The target is a YdhG-like domain-containing protein from Eremococcus coleocola.

Target sequence: MRRGARDLINKYIADQKPEHQEALEQVRQAIEAGLPQFTTTLAYQMPTYRDRKNLIHFSAQSKHIGIYPAAAAIEYFKDQLQDYALSKGTIKIPYDQLVPRHLLTQIAAWTYDHNQ

Starting binder: DNFSPAETAARRADIRRRVDELRPKVEEARAAMVSDPEPVLLIVKYLRKTADQLEAALDQGSPESVLDREDDIEDADQALVDLREFIAEDAANQ

The two are predicted to dock like this:
């Protein structure tokens, strides 16, 4: 069950450009570290974390990783996200920048607590 | 093998109807947005691709191409619900 869903995300990441795969894996690990419980799927052909409903997605774009928590989470953490391009519902992490792993874990945990 | 010609014809008609209903809902939803959040654009792209694939299945003419599509349709229906929720959240912040 969880192993099957991990296989889907493993394949998703493995299908991306080799030079992008480490950053994607870091994003995956950071999000999962913040979620007390979840299932995974590929909604809209992108990795999606669920607990009763969709909580967080991420996607590999050509120049960045898109991370899509609740818009309220982005607003709550906006002062800590100043170095990243933001739009409503979107955090963009260029592949040539460090993944803010601890911050993403906090964002995932906040999204879980406030998007039920 | 698994379905009569009448069942196959009914399935094809249902897929045609579902695509005809889906496309304008996707475009109406997209046109209603005042901003272009990346996840919304990705859902629209997914829904357009799904509609295209369903039409391609109809054009193939084989029973097999249309009999195994209920999961695709269910996923598209859910994606449209999700798209509308994103749009409602966007409108609430305008």
């Amino acid at each position: 069950m969880r192993r099957g869903a991990r296989d889907l995300i493993n394949k998703y990441i493995a299908d991306q450009k080799p030079e992008h795969q480490e950053a994607l894996e870091q994003v995956r690990q950071a999000i999962e570290a913040g979620l007390p419980q979840f299932t995974t799927t590929l909604a809209y052909q992108m990795p999606t974390y669920r607990d009763r409903k969709n909580l967080i997605h991420f996607s590999a774009q050509s120049k960045h990783i898109g991370i899509y928590p609740a818009a309220a989470a982005i607003e709550y953490f906006k002062d800590q996200l100043q170095d990243y391009a933001l739009s409503k519902g979107t955090i963009k992490i260029p592949y040539d920048q460090l993944v803010p792993r601890h911050l993403l874990t906090q964002i995932a945990a906040w999204t879980y607590d406030h998007n039920q | 093998d698994n379905f009569s010609p009448a069942e196959t014809a009914a399935r094809r008609a249902d897929i045609r109807r579902r695509v005809d209903e889906l496309r304008p809902k996707v475009e109406e939803a997209r046109a209603a947005m005042v901003s272009d959040p990346e996840p919304v654009l990705l859902i629209v792209k997914y829904l357009r691709k799904t509609a295209d694939q369903l039409e391609a299945a109809l054009d193939q003419g084989s029973p097999e191409s249309v009999l195994d599509r209920e999961d695709d349709i269910e996923d598209a229906d859910q994606a449209l619900v999700d798209l509308r929720e994103f749009i409602a959240e966007d409108a609430a912040n305008q």

All structures and effects on binding are computed predictions, not measurements.

With the starting binder as the reference, what does E38K+E89Q do?

Result: The variant is computed to be strongly unfavorable and cannot be placed reliably on the target. In the reference, Glu38 in binder helix 2 hydrogen-bonds to target His64 and Tyr68 and lies against Gln61 and Thr90. Lysine reverses the charge and cannot accept those bonds, a plausible cause. Binder Glu89, in helix 3, has no lasting contact to lose.

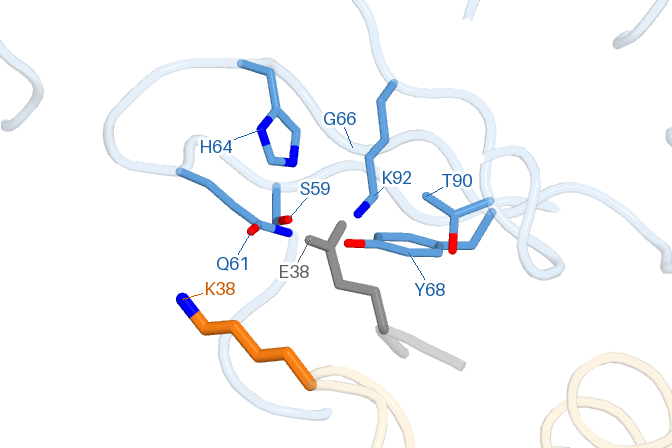
E38K near target His64, Tyr68 and Lys92, with the old side chain gray, the new one orange and target residues blue. Dashes in these pictures mark polar contacts in a single prediction; only those that persist from model to model count as bonds in the text.

How does E38L+P39R+I43M+Y46T, all in helix 2, compare?

Result: These replacements are computed to be highly unfavorable, leaving the binding mode uncertain. Leucine removes binder Glu38's hydrogen-bonding group, while the others disturb Pro39 against target Tyr68, Ile43 against target Tyr44, and Tyr46 against target Tyr44 and Gln45. No single replacement can be blamed.

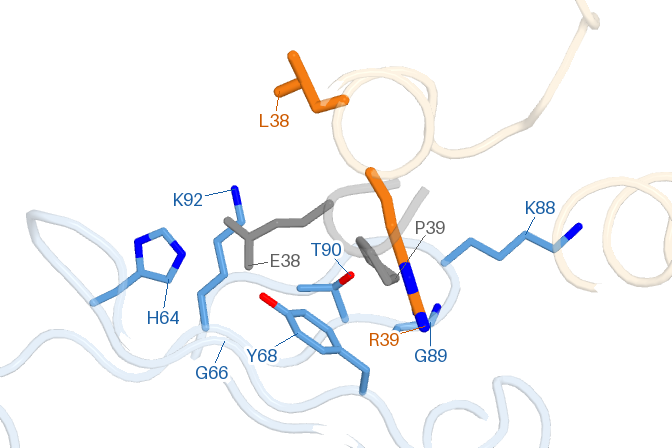
E38L and P39R, overlaid on the reference pose, near target His64, Tyr68 and Thr90.

What follows from D82H+A91S in helix 3?

Result: The effect is computed to be very unfavorable, with no dependable docking. Binder Asp82 rests against target Tyr44 and hydrogen-bonds to it, whereas binder Ala91 has no steady partner. A bulkier, mostly neutral histidine may be unable to reproduce that bond.

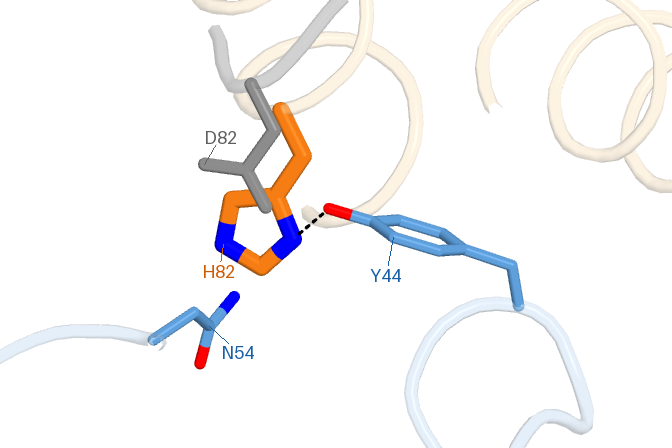
D82H near target Tyr44 and Asn54.

How does A79E+E89A, also in helix 3, fare?

Result: It is computed to be strongly unfavorable, and the complex is poorly defined. Binder Ala79 fits its methyl group against target Tyr44, where a long, charged glutamate may crowd the ring. The loss of binder Glu89, though outside the interface, could also contribute.

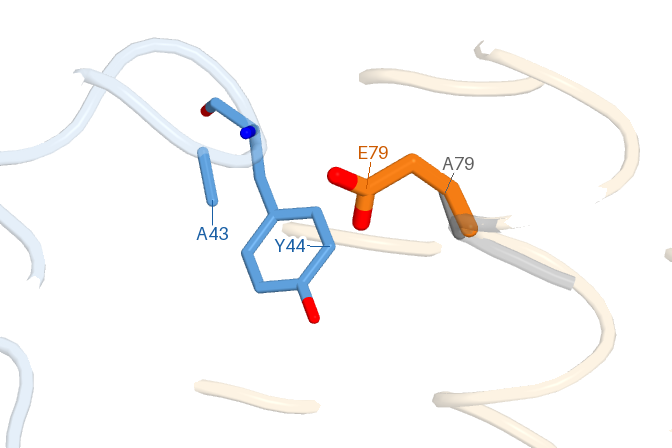
A79E, overlaid on the reference pose, near target Ala43 and Tyr44.

What is the effect of I43L+E89Q?

Result: The pair is computed to be highly unfavorable, with no trustworthy placement. Binder Ile43 touches target Tyr44, and leucine, equally hydrophobic but branched differently, may fit there less well. Binder Glu89 could instead matter indirectly; the contacts do not settle it.

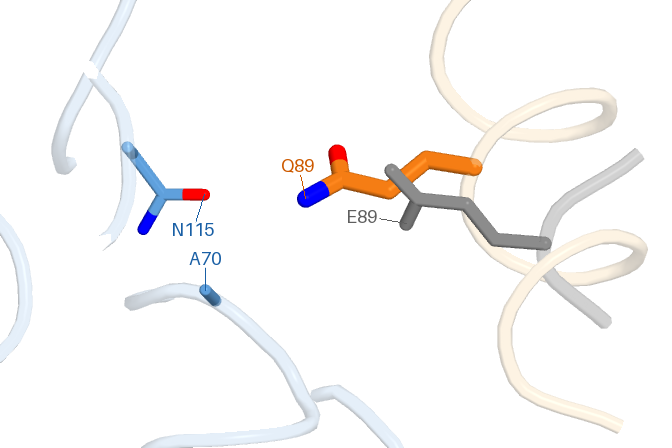
E89Q with target Ala70 and Asn115.

What happens with E38K+E89T?

Result: This variant is computed to be very unfavorable and has no well-defined position on the target. Lysine again displaces the binder glutamate that bonds to target His64 and Tyr68. The repeat casts suspicion on the charge reversal, although both Lys38 variants also change binder Glu89.

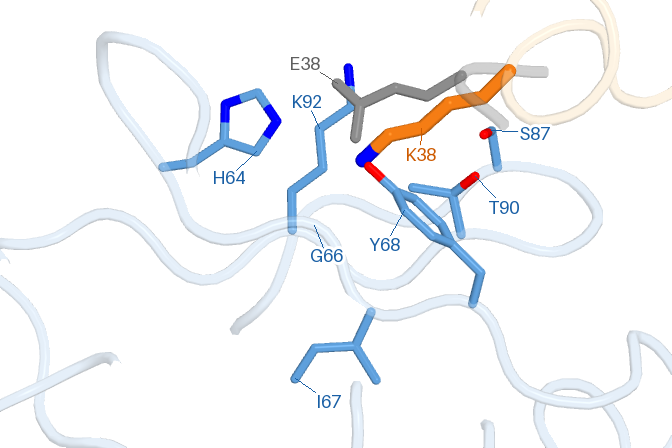
E38K, overlaid on the reference pose, near target His64, Tyr68 and Lys92.

How does K25Q+P39F, in helices 1 and 2, compare?

Result: The combination is computed to be strongly favorable and becomes the reference. Where binder Pro39 reaches only target Tyr68, Phe39 also meets Tyr44, Met46 and His57. A flat, hydrophobic ring suits these aromatic and sulfur-containing side chains and probably fills space that proline leaves empty. Binder Glu38 gains a salt bridge to target Lys92 while losing touch with Gln61. Binder position 25 stays out of contact, so Phe39 is the likelier source of the gain, though it is not tested alone.

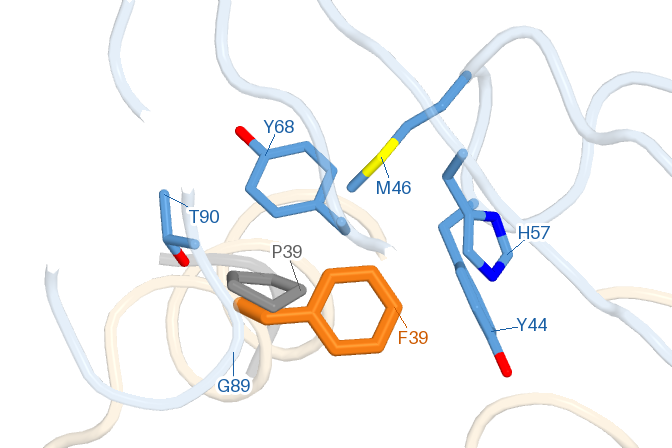
P39F among target Tyr44, Met46, His57 and Tyr68.

What does Y46W+D82G+F86S+D90Y do?

Result: It is computed to be highly unfavorable. Binder Trp46 keeps tyrosine's contacts with target Tyr44 and Gln45, but Gly82 loses the hydrogen bond to Tyr44 and only grazes it, and Ser86 gives up phenylalanine's faint contact there. Binder Tyr90 reaches target Ala71, Lys88 and Gly89 and makes a backbone hydrogen bond with Lys88, where aspartate was by now hardly in touch. Thinner coverage of target Tyr44, or a helix loosened by glycine, may outweigh those additions.

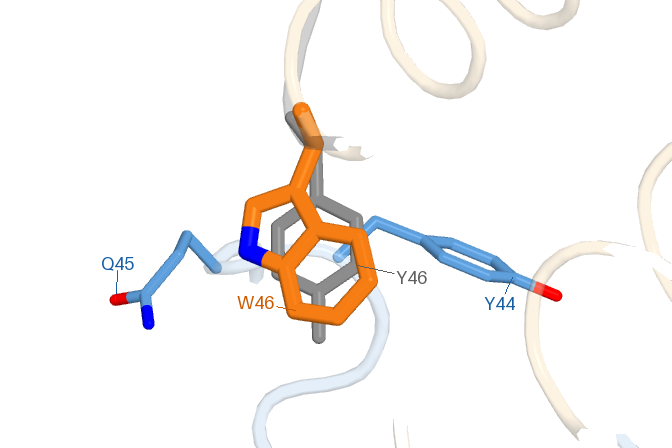
Y46W beside target Tyr44 and Gln45.

What follows from R69Y+E74D in helix 3?

Result: The variant is computed to be favorable and takes over as the reference. Neither binder position contacts the target steadily before or after, so the contacts do not explain the gain.

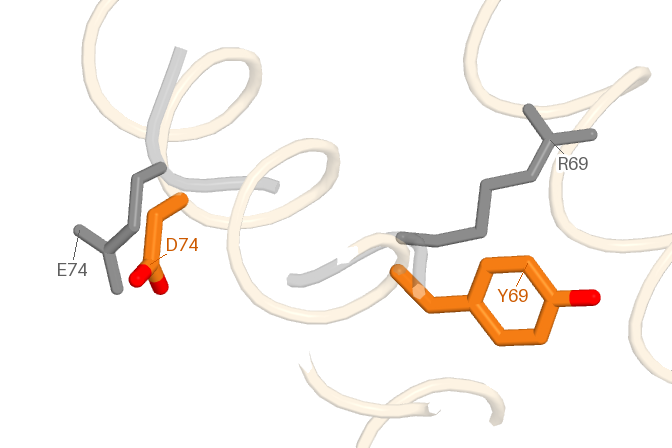
R69Y and E74D, with no target residue near enough to be drawn.

How does E38Y+L42T+I43F+Y46S fare?

Result: This set is computed to be very unfavorable, and no reliable arrangement emerges. Tyrosine at binder position 38 cannot form the salt bridge to target Lys92. Threonine shortens binder Leu42, which lies against target Met46, Gln61 and Tyr68, while Phe43 and Ser46 reshape the surface facing target Tyr44. Any of these could be responsible.

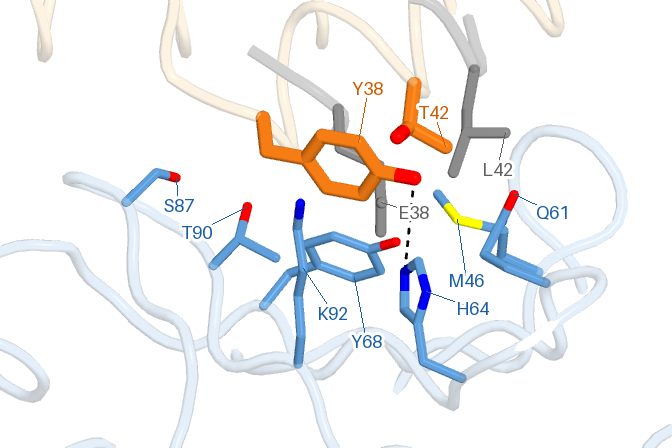
E38Y and L42T near target Met46, Gln61, His64, Tyr68 and Lys92.

What is the effect of F39P+Y46F?

Result: The change is computed to be strongly unfavorable. Back as proline, binder position 39 keeps target Tyr68 but loses Tyr44, Met46 and His57, and binder Glu38's salt bridge to target Lys92 disappears. Binder Phe46 preserves tyrosine's contacts with target Tyr44 and Gln45. This supports the importance of Phe39, although the missing hydroxyl at position 46 may also cost something.

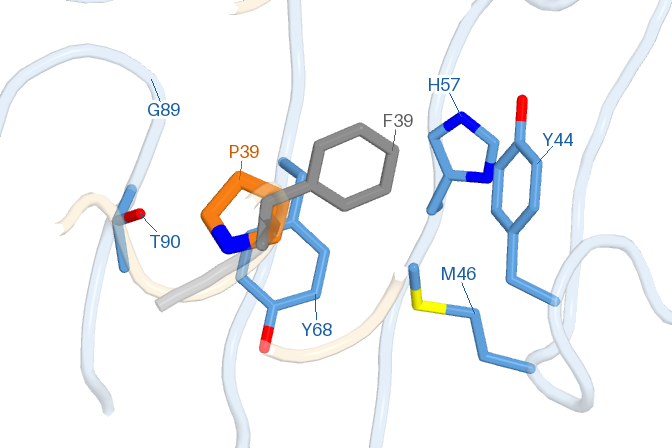
F39P near target Tyr44, Met46, His57 and Tyr68.

What happens with L42E+I43L+A79I+F86R?

Result: Together they are computed to be highly unfavorable, and the binder's placement becomes uncertain. Glutamate puts a charge where binder Leu42 meets target Met46 and Tyr68, which is probably costly. The other replacements all alter binder side chains bordering target Tyr44, including a bulkier one at Ala79, so the cause may be shared.

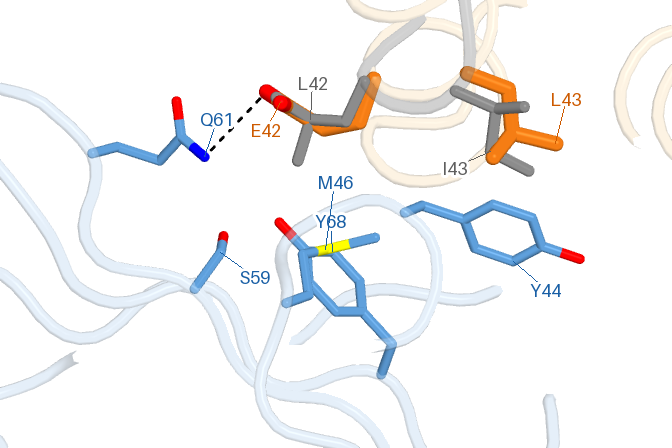
L42E and I43L near target Tyr44, Met46, Gln61 and Tyr68.

How does F39W+L42N compare?

Result: It is computed to be very unfavorable. Binder Trp39 retains only target Tyr68, suggesting that the larger ring cannot settle where phenylalanine does. Binder Asn42 still touches target Met46 and trades leucine's packing against Gln61 and Tyr68 for hydrogen bonds to them and to Ser59. Those bonds apparently do not repay the lost hydrophobic contact.

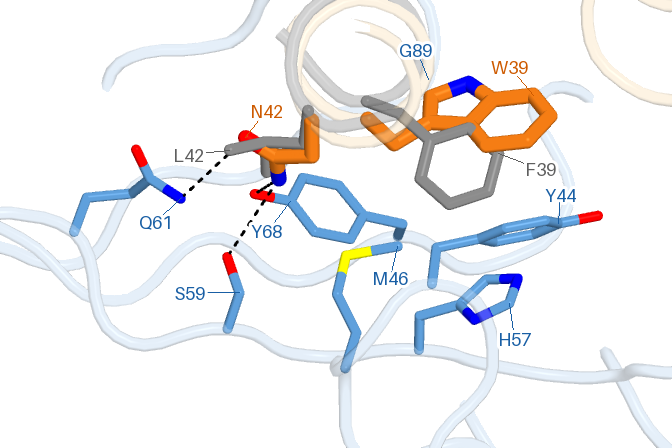
L42N and F39W near target Met46, His57, Ser59, Gln61 and Tyr68.

What does E38S+A79G do?

Result: This pair is computed to be unfavorable. Binder Ser38 hydrogen-bonds to target Ser87, but gives up glutamate's bonds to His64 and Tyr68 and its salt bridge to Lys92, presumably being too short as well as uncharged. Binder Gly79 only brushes target Tyr44, and binder Leu42 loses target Gln61. Both replacements strip away contact, so either may contribute.

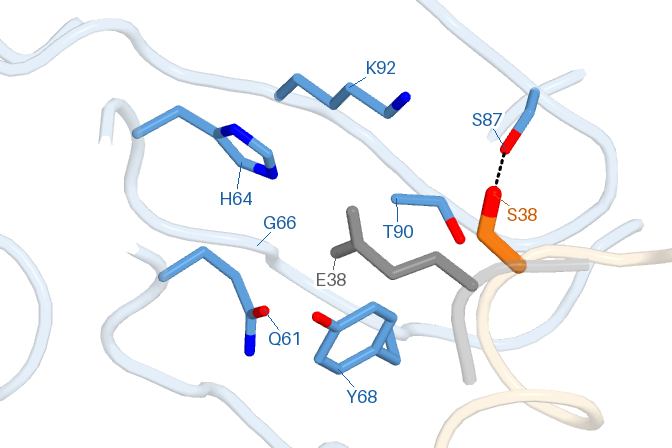
E38S near target His64, Tyr68, Ser87 and Lys92.

What follows from D14A+L42P+D77E+A79S?

Result: The outcome is computed to be strongly unfavorable, without a credible docked structure. Proline removes binder Leu42's reach toward target Met46, Gln61 and Tyr68 and may distort helix 2. Serine makes binder position 79 polar beside target Tyr44. Binder Asp14 and Asp77 have no regular contacts, making them weaker suspects.

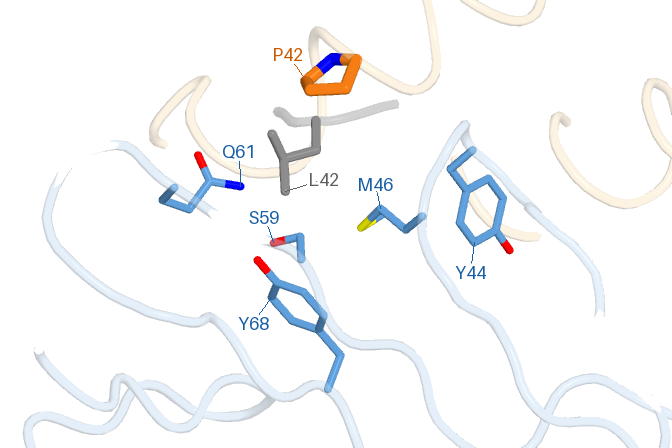
L42P near target Met46, Gln61 and Tyr68.

How does V19A+L42P+V44I+A88R fare?

Result: The variant is computed to be highly unfavorable. Binder Pro42 keeps target Met46 but loses Gln61 and Tyr68. Nearby, binder Glu38 lets go of target Tyr68 and binder Phe39 of target Tyr44, although binder Asp36 now touches target Ser87. The other replaced positions stay clear of the target, so a proline-induced shift in helix 2 is a reasonable inference.

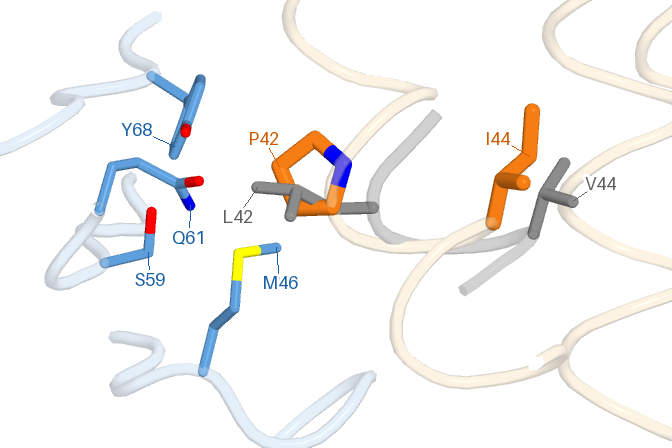
L42P and V44I, with target Met46, Ser59, Gln61 and Tyr68.

What is the effect of R12K+D20E+P37S+N93D?

Result: These replacements are computed to be favorable, and the variant becomes the reference. Binder Pro37, in the loop before helix 2, and Asn93, at the end of helix 3, only skim target Lys88. Now Ser37 rests against Lys88 and hydrogen-bonds to its backbone, while Asp93 forms a salt bridge with it. Binder Ser35 also meets Lys88, and binder Asp36 gains contact and a backbone hydrogen bond with target Ser87. The helix 1 replacements remain out of contact, so a better grip on this target loop probably explains the gain, though no replacement is isolated.

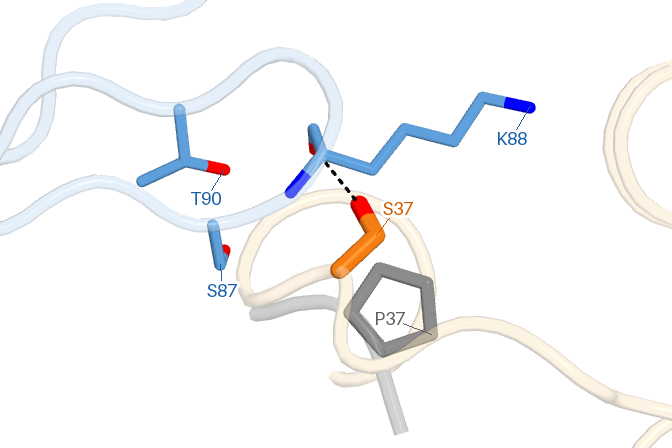
P37S beside target Ser87, Lys88 and Thr90.

What happens with F39R+L42V+D75E+D82E?

Result: The combination is computed to be unfavorable. Binder Arg39 hydrogen-bonds to the backbone of target Tyr68 and Pro69 and touches Tyr68 and Gly89, but abandons Tyr44, Met46 and His57. The shorter binder Val42 keeps only target Met46. Binder Glu82 retains the hydrogen bond to target Tyr44 without aspartate's close packing, and position 75 makes no contact. Binder Asp36 loses target Ser87 as the loop contacts rearrange. New polar bonds again seem not to make up for lost packing.

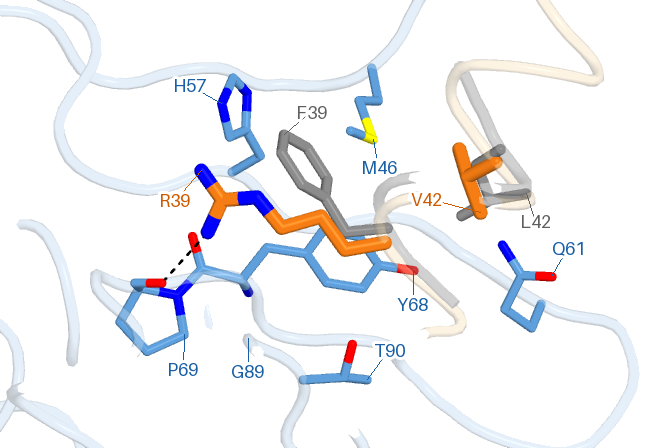
F39R and L42V near target Met46, His57, Gln61, Tyr68 and Pro69.

The best design overall carries R12K+D20E+K25Q+P37S+P39F+R69Y+E74D+N93D. It is computed to be strongly favorable relative to the start, with a confidently modelled interface.

Final binder: DNFSPAETAARKADIRRRVEELRPQVEEARAAMVSDSEFVLLIVKYLRKTADQLEAALDQGSPESVLDYEDDIDDADQALVDLREFIAEDAADQ

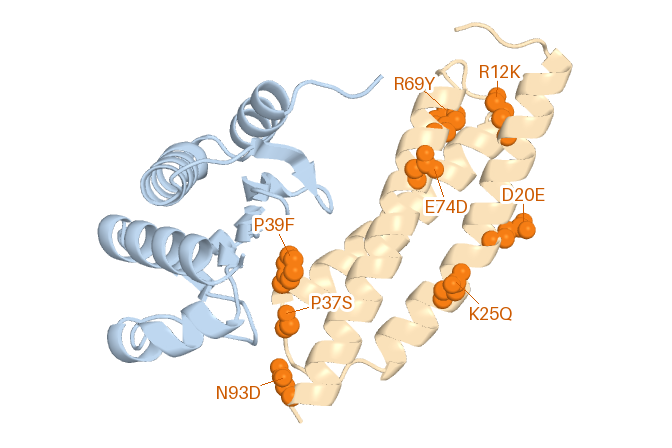
The whole final complex, with the target pale blue, the binder pale orange and side chains that differ from the start as orange spheres.

Because every variant combines replacements, preferences at single positions are inferences. The predictions favor a hydrophobic center on binder helix 2: phenylalanine at 39 against target Tyr44, Met46, His57 and Tyr68, and leucine at 42 against target Met46, Gln61 and Tyr68. Beside them, a glutamate at 38 supplies the reach and charge for target His64, Tyr68 and Lys92. Target Tyr44 is best surrounded by binder Ile43, an aromatic Tyr46, a small Ala79 and a hydrogen-bonding Asp82. The target's Ser87 and Lys88 loop suits polar partners, with binder Asp36 and Ser37 providing hydrogen bonds and Asp90 and Asp93 pairing with the lysine.

The predictions argue against removing or reversing the charge at binder position 38, putting proline, tryptophan or arginine at 39, and placing proline or a shorter or polar side chain at 42. They also discourage disturbing the residues around target Tyr44, or trading hydrophobic packing in the center for extra hydrogen bonds.